# Minibinder design against an HTH marR-type domain-containing protein

Target sequence: MADAEAPLAAIRSLPSWLLGRAAARGRALVADALAAEGMKMWHHVVLSAVRDLAPVAQADLGRSVGLDPKDLVGVLNDLQSAGLVLREPDPRDRRKNAVSLTDEGARLLTRCEKAAREANDELLAPLSPPERDRFMALLIRVSGTEA

Starting binder sequence: MSSFERRLERFLEELEGFMDLLLRYVEENEASPRELEAVLELFGEEVADAVRDADDLPQYSDDLKRAVERVKRRAAEIYADLERRVEEYRRRRR

The two are predicted to dock like this:
Amino acid sequence: MADAEAPLAAIRSLPSWLLGRAAARGRALVADALAAEGMKMWHHVVLSAVRDLAPVAQADLGRSVGLDPKDLVGVLNDLQSAGLVLREPDPRDRRKNAVSLTDEGARLLTRCEKAAREANDELLAPLSPPERDRFMALLIRVSGTEA
Amino acid sequence: MSSFERRLERFLEELEGFMDLLLRYVEENEASPRELEAVLELFGEEVADAVRDADDLPQYSDDLKRAVERVKRRAAEIYADLERRVEEYRRRRR
């Protein structure tokens, strides 16, 4: 604001640069909000996938979130130790475990979703409600994601 | 190779591409001392973001731990290369 001729103006005016900056800010806000709930980003990703897919075999869960088996097992061990998931023999193949969400896991996810929404409200705070609606519509078009 | 290892390699490719873009800007526009400082600051932020993203991965396997360590080391080398090139450019302008 005080500098009328900001350095690198050509690069800073690129939509791709601006989108990258907004994404980095958004990730930091969400990560901080999740940390306040005691939740790490990837543990949140896995816990959410368990809610959406449960009961789910570990192999299917790993494919869904893109984690190799050893890293998935590590995350699941942490979540189970915290009382957030259960691993029980899969009724369809008792040599495998199916993962499901506990009541405590569901309650934590609810708090994390609220915290994430609040973090995104902070990200979008400079925008009025109609501007946010328009911004979201434009983001969906630019990202190639259908509504 | 895991999907995370592919993502980590893509991070490095994106950092190298951005460094090349910034260096081209410096030479084509005869960047001022202020612009050179902005180049280092802007690239430093991108490197820090990439390192943070890599470090946040759930590194329980030895393979993923090693991949993250390699990416962090390589990112630091890329940043140091940009610093060197910017400093050499500054000296030529003095």
């Amino acid at each position: 604001m005080a500098d009328a001729e900001a350095p690198l103006a050509a690069i800073r005016s690129l939509p791709s640069w601006l989108l990258g900056r907004a994404a980095a800010r958004g990730r930091a806000l969400v990560a901080d909000a999740l940390a306040a709930e005691g939740m790490k980003m990837w543990h949140h990703v896995v816990l959410s996938a368990v809610r959406d897919l449960a009961p789910v075999a570990q192999a299917d869960l790993g494919r869904s979130v893109g984690l190799d088996p050893k890293d998935l097992v590590g995350v699941l061990n942490d979540l189970q130790s915290a009382g957030l998931v259960l691993r029980e023999p899969d009724p369809r193949d008792r040599r495998k475990n199916a993962v499901s969400l506990t009541d405590e896991g569901a309650r934590l996810l609810t708090r994390c979703e609220k915290a994430a929404r609040e973090a995104n409200d902070e990200l979008l705070a400079p925008l009025s409600p109609p501007e946010r609606d328009r911004f979201m519509a434009l983001l969906i078009r630019v990202s190639g994601t259908e509504a | 190779m895991s999907s995370f290892e592919r993502r980590l390699e893509r991070f490095l490719e994106e950092l190298e591409g951005f460094m090349d873009l910034l260096l081209r800007y410096v030479e084509e526009n005869e960047a001022s001392p202020r612009e050179l400082e902005a180049v280092l600051e802007l690239f430093g932020e991108e490197v820090a973001d990439a390192v943070r993203d890599a470090d946040d991965l759930p590194q329980y396997s030895d393979d993923l731990k090693r991949a993250v360590e390699r990416v962090k080391r390589r990112a630091a080398e890329i940043y140091a290369d940009l610093e060197r090139r910017v400093e050499e450019y500054r000296r030529r302008r003095r």

Every structure and every effect on binding described here came from computation rather than experiment.

## The helix contacts and the binder's loop

After p.Tyr25Met+p.Leu42Ala, predicted affinity was lower than for the starting design, which remained the baseline. In binder helix 1, Met25 kept the tyrosine's contacts with target Leu8 and Ile11 and added Pro7. In helix 2, Ala42 hardly reached target Trp17, where leucine had packed, and binder Ala38 lost target Pro7. Reduced hydrophobic coverage was a plausible cause.

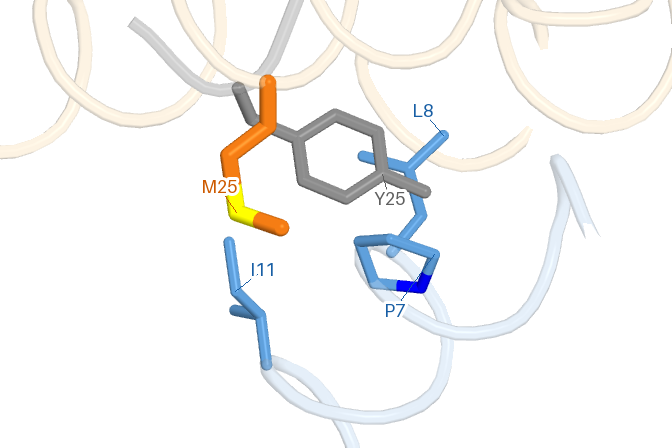
Close-up of p.Tyr25Met, with the old side chain gray, the new one orange, and target Pro7, Leu8 and Ile11 blue. Here and below, any dashes link polar atoms that lie close in one sampled model; only those that persist from model to model count as bonds in the text.

When p.Tyr25Ser+p.Pro58Arg was assessed, the mutant fell far short of the baseline in predicted binding and could not be placed reliably. Binder Tyr25 had covered target Leu8 and Ile11, while Pro58, in the binder's loop, had rested against target Trp42, Leu67 and Val75. Polar replacements probably suited these greasy patches poorly.

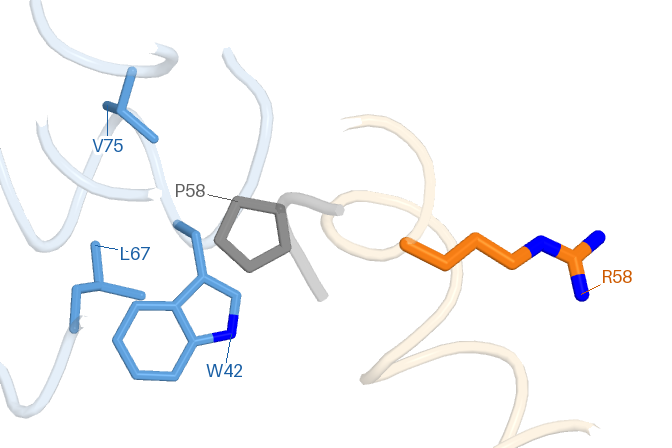
The p.Pro58Arg mutation, overlaid on the baseline pose, with target Trp42, Leu67 and Val75.

When p.Leu57Phe+p.Asp62Glu was tried, modelled binding dropped sharply, leaving no dependable pose. The binder's loop residue Leu57 had lain against target Trp42, whereas Asp62 in helix 3 had no steady partner. A larger, stiffer ring may have fitted badly beside the tryptophan, though neither mutation was tested alone.

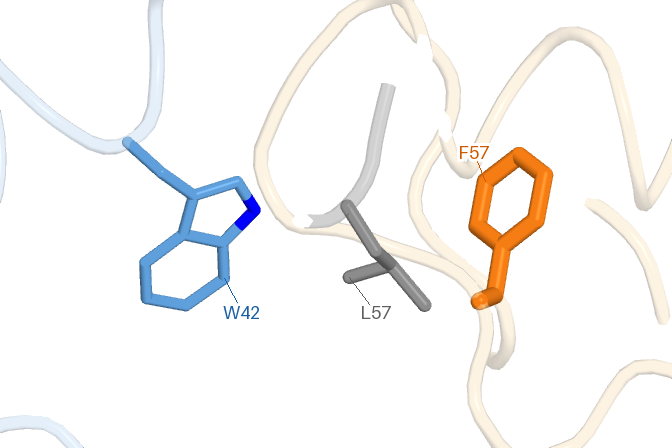
The p.Leu57Phe mutation, overlaid on the baseline pose, with target Trp42.

Had p.Phe18Leu+p.Pro58Ala been adopted, the predicted hold on the target would have been much weaker. No trustworthy arrangement emerged. Phe18 in binder helix 1 had only grazed target Ile11 and Trp17, so suspicion fell more on losing the proline, whose ring offers both packing surface and backbone rigidity.

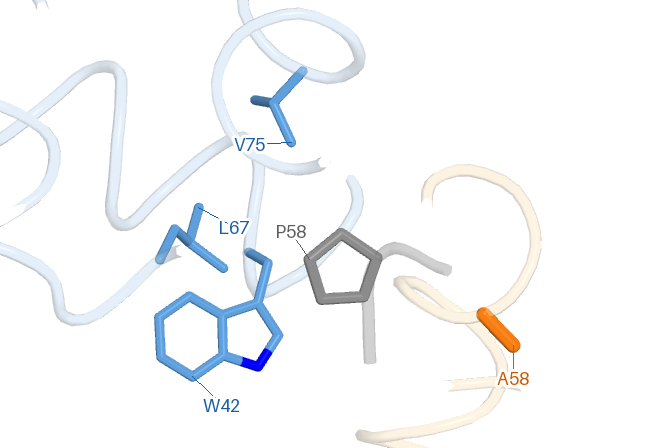
The p.Pro58Ala mutation, overlaid on the baseline pose, with target Trp42, Leu67 and Val75.

With p.Phe4Tyr+p.Leu57Asn, the modelled complex seemed far more loosely bound, and its geometry was uncertain. Phe4 in binder helix 1 had contacted target Trp42 and Leu67, sharing the tryptophan with binder Leu57. Both mutations brought polar groups to this patch, where burying them may have been costly.

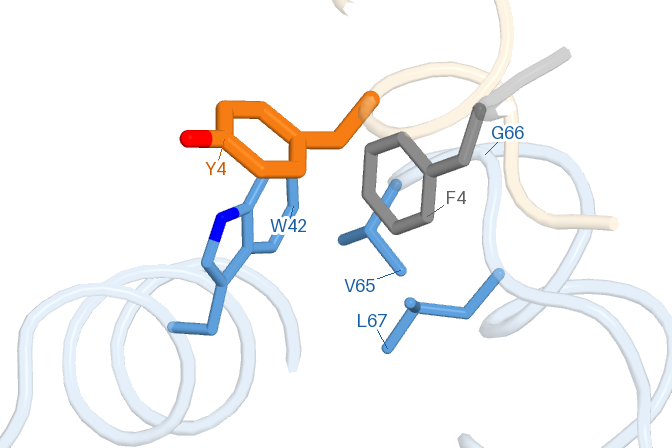
The p.Phe4Tyr mutation, overlaid on the baseline pose, with target Trp42, Val65, Gly66 and Leu67.

## Around target Asp71, Asp3 and Trp42

Consider p.Glu9Asp+p.Leu64Ser, which left predicted binding about the same. In binder helix 3, Ser64 replaced leucine's packing against target Asp71 with a hydrogen bond, while position 9 in helix 1 stayed unengaged. Binder Asp49 gained a salt bridge to target Arg21, but binder Phe4 lost target Trp42 and Leu67, perhaps cancelling the gains. The baseline stood.

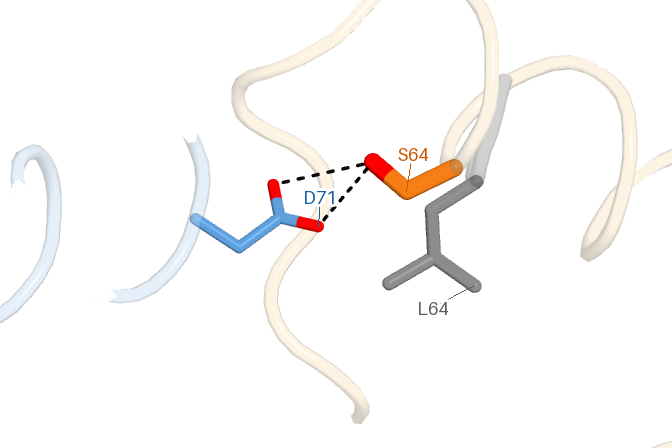
The p.Leu64Ser mutation beside target Asp71.

After p.Arg34Met+p.Asp49Ser, computed affinity was essentially unchanged, and neither mutation was kept. In binder helix 2, position 34 exchanged a salt bridge with target Asp3 for nonpolar contact with Pro7. Binder Ser49 hydrogen-bonded to target Arg27, whereas aspartate had only brushed Ala24. The bridge to Asp3 thus looked replaceable.

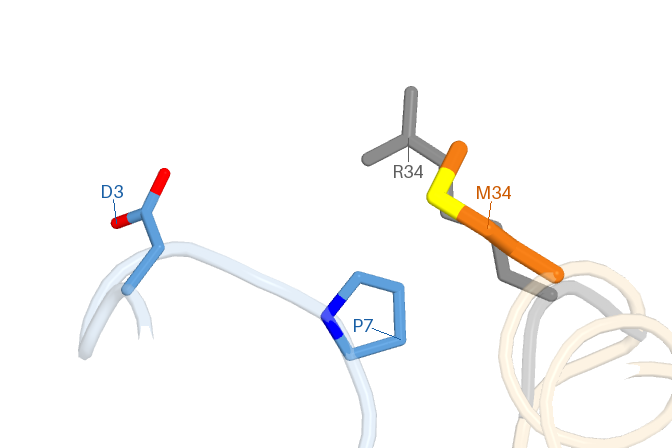
The p.Arg34Met mutation with target Asp3 and Pro7.

On assessment, p.Leu57Lys+p.Leu64Tyr greatly underperformed the baseline in predicted binding and gave no credible docking. The binder's leucines had packed against target Trp42 and Asp71, respectively. Either a charge beside the hydrophobic patch or extra bulk on helix 3 could have been responsible.

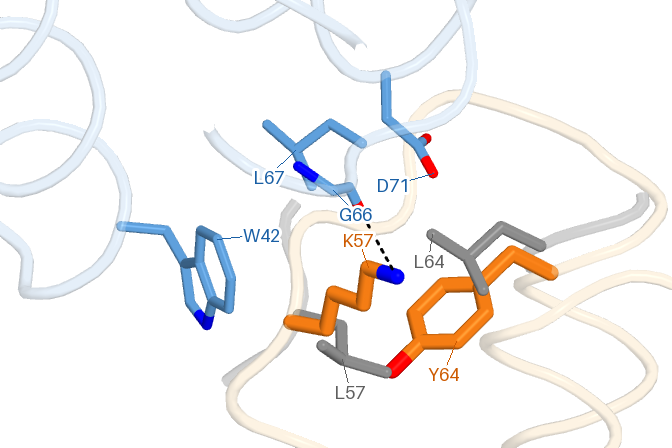
The p.Leu57Lys+p.Leu64Tyr mutations with target Trp42, Gly66, Leu67 and Asp71.

When p.Phe4Leu+p.Leu42Phe was tried, modelled binding held roughly steady, so the baseline stayed. Binder Leu4 gave up the ring's packing and only skimmed target Gly66 and Leu67. Binder Phe42 met target Leu8 and Arg12 instead of Trp17, and binder Asp49 paired with target Arg21. Gains along helix 2 may have offset the loss.

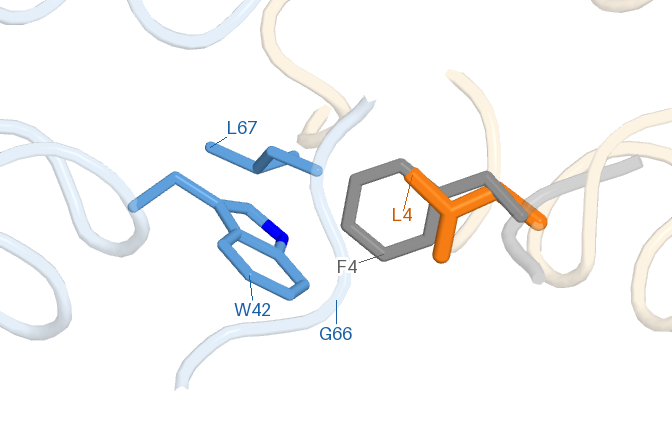
The p.Phe4Leu mutation with target Trp42, Gly66 and Leu67.

## Along binder helix 2

Had p.Arg34Gln+p.Arg52Met been adopted, the target would have been held far more weakly, by prediction, with no well-defined pose. Binder Arg34 had bridged to target Asp3, and binder Arg52 had leaned on target Ala28. Each arginine was replaced in another mutant without net harm, so these contacts did not explain the drop.

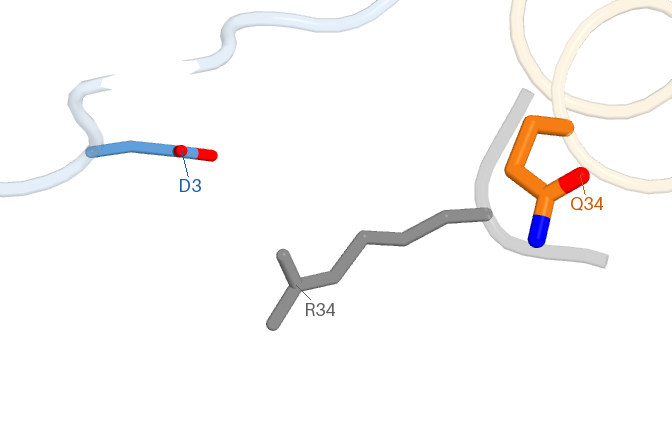
The p.Arg34Gln mutation, overlaid on the baseline pose, with target Asp3.

With p.Tyr25Trp+p.Arg52Trp, the computed complex seemed about as tightly bound, and the baseline was retained. Binder Trp25 kept target Leu8 but lost Ile11, while binder Trp52 met target Ala31 instead of Ala28. Binder Leu42 and Asp49 picked up target Arg12 and Arg21, respectively. The large rings apparently redistributed contact without improving it.

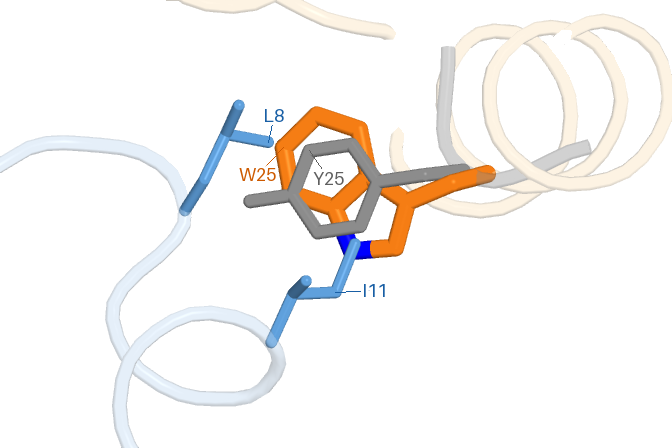
The p.Tyr25Trp mutation with target Leu8 and Ile11.

Consider p.Asp56Phe+p.Leu57Gly, which worsened predicted binding. At the end of binder helix 2, Phe56 traded a faint touch on target Trp42 for packing against Ala31, while binder Gly57 scarcely reached that tryptophan. Binder Tyr60 gained target His43, but binder Phe4 lost target Leu67. Glycine may have cost the loop both packing and stiffness.

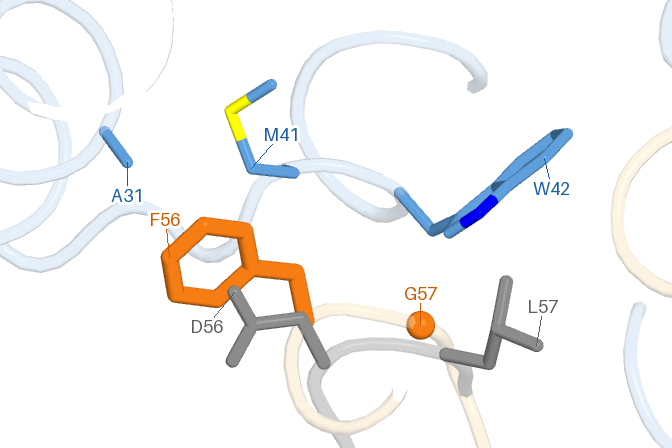
The p.Asp56Phe+p.Leu57Gly mutations with target Ala31, Met41 and Trp42.

After p.Phe11Ala+p.Asp56Asn, predicted affinity was much higher, and this mutant became the baseline. Position 11 in binder helix 1 had no steady target contact before or after. Binder Asn56 lightly touched target Ala31, Lys40 and Met41 rather than Trp42. The clearer changes lay elsewhere: binder Glu46 and Asp49 formed salt bridges with target Arg21, and Asp49 also packed against target Ala24. Removing a bulky ring, a charge or both may have let helix 2 settle differently. The Asp49 bridge alone was unlikely to explain the gain, having also appeared in neutral mutants.

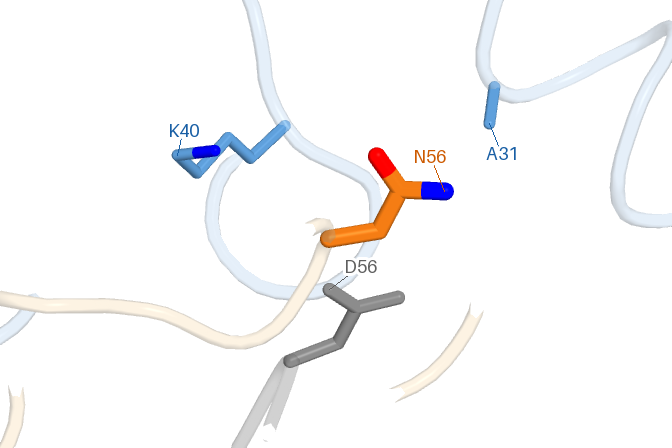
The p.Asp56Asn mutation with target Ala31 and Lys40.

## The binder's N-terminus, loop and flanking helices

When p.Arg6Lys+p.Glu41Ser was assessed, the mutant performed like the new baseline in predicted binding and was not kept. Neither binder position, in helices 1 and 2 respectively, engaged the target steadily before or after, which probably explained the tolerance.

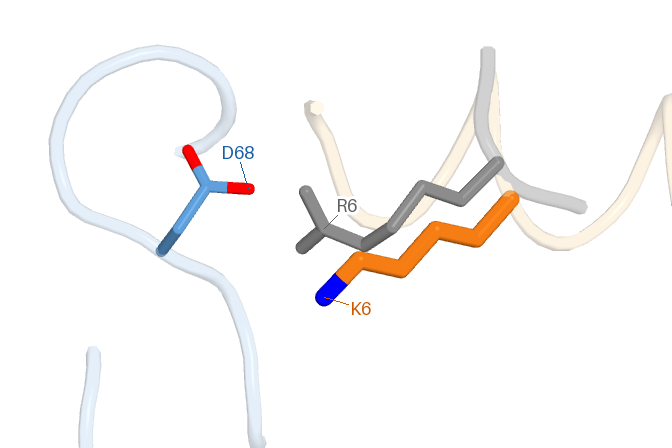
The p.Arg6Lys mutation with target Asp68.

When p.Phe4Ile+p.Leu57Ala was tried, modelled binding fell steeply and the binder's placement became unreliable. In this baseline, binder Phe4 nestled among target Trp42, Leu67, Asp71 and Val75, while binder Leu57 only grazed target Lys40 and Trp42. Branched isoleucine may have filled the ring's space poorly, although every mutant altering Leu57 also lost ground.

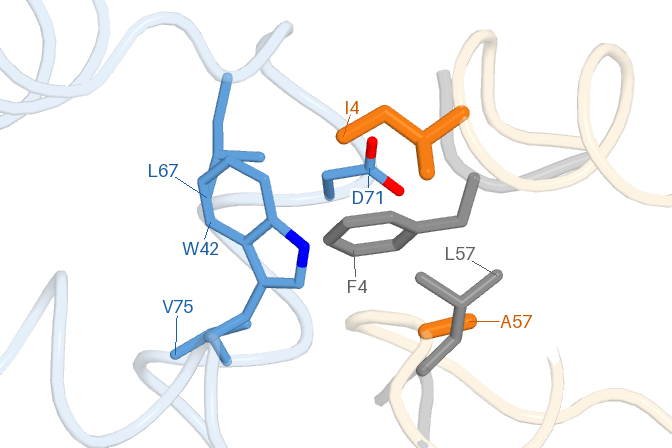
The p.Phe4Ile+p.Leu57Ala mutations with target Trp42, Leu67, Asp71 and Val75.

Should p.Arg7Met+p.Leu21Phe be adopted, the prediction ran, the target would be held more tightly. Both helix 1 mutations entered the baseline. Binder Met7 packed against target Trp42 as arginine had, but without a charge, and binder Phe21 rested on target Ile11, which leucine had hardly reached. Binder Ser3 gained packing with target Leu67 and a hydrogen bond to Asp68. A better nonpolar fit at either site could have contributed.

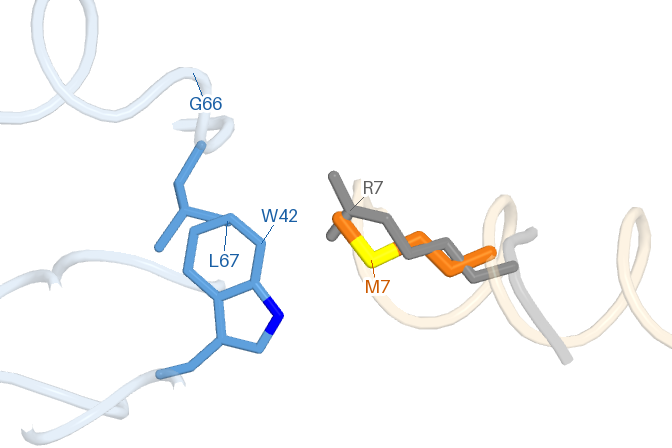
The p.Arg7Met mutation with target Trp42, Gly66 and Leu67.

With p.Ala38Glu+p.Tyr60Ala, the modelled complex seemed much more loosely bound. In helix 2, binder Glu38 retained target Pro7 and Leu8 and formed a salt bridge with Arg12, which binder Leu42 also now touched. In the binder's loop, Ala60 kept only target Gly74, losing tyrosine's hydrogen bonds to Asp71 and the Lys70 backbone, along with its packing against Asp71. Those losses probably outweighed the new bridge.

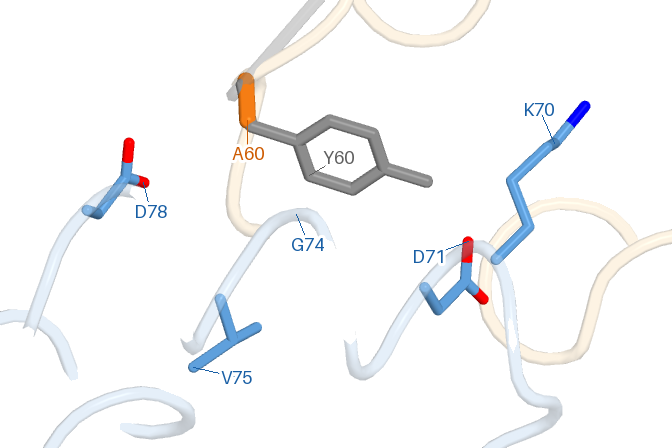
The p.Tyr60Ala mutation with target Lys70, Asp71, Gly74, Val75 and Asp78.

Consider p.Phe4His+p.Arg34Leu, which greatly worsened predicted binding. Binder His4 kept target Trp42 and Leu67 and hydrogen-bonded to the Gly66 backbone, but lost Asp71 and Val75. Binder Leu34 lacked arginine's contact with target Pro7. Binder Ser2 and Ser3 lost hydrogen bonds to target Asp71 and Asp68, respectively, and new loop contacts did not compensate. The smaller, more polar ring may have shifted the binder's N-terminus.

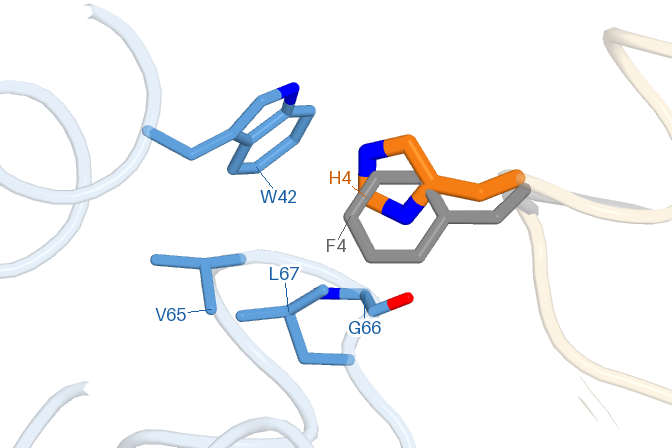
The p.Phe4His mutation, with the baseline overlaid on the mutant's pose, beside target Trp42, Val65, Gly66 and Leu67.

## The whole interface

The best design carried p.Arg7Met+p.Phe11Ala+p.Leu21Phe+p.Asp56Asn. Its interface was modelled with confidence, and its predicted binding was far better than at the start.

Final binder sequence: MSSFERMLERALEELEGFMDFLLRYVEENEASPRELEAVLELFGEEVADAVRDADNLPQYSDDLKRAVERVKRRAAEIYADLERRVEEYRRRRR

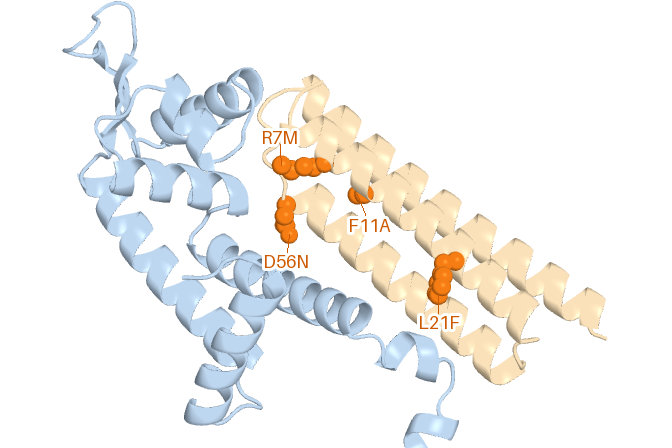
The final complex, with the target pale blue, the binder pale orange and side chains that differ from the start as orange spheres.

The predictions favored nonpolar cover for target Trp42, Leu67 and Val75, supplied by binder Phe4, Met7 and Pro58. Beside that patch, they favored hydrogen-bonding residues, with binder Ser2, Ser3 and Tyr60 engaging target Asp68, Lys70 and Asp71. The patch formed by target Pro7, Leu8, Ile11 and Trp17 took aromatic and aliphatic side chains from binder Phe21, Tyr25, Ala38, Val39 and Leu42. The target's arginines were met by acids, Arg21 by binder Glu46 and Asp49, and Arg27 by binder Asp53. Binder Ala11 and Asn56 were favored as a pair despite making little direct contact.

The predictions disfavored mutants that replaced binder Leu57, Pro58 or Tyr60, removed the ring at position 25, shrank Leu42, or put tyrosine, isoleucine or histidine at position 4. Because mutations always came in pairs, each of these assignments remained an inference. Overall, the predictions favored keeping both hydrophobic patches covered and the loop intact, and an added salt bridge did not reliably make up for losing those contacts.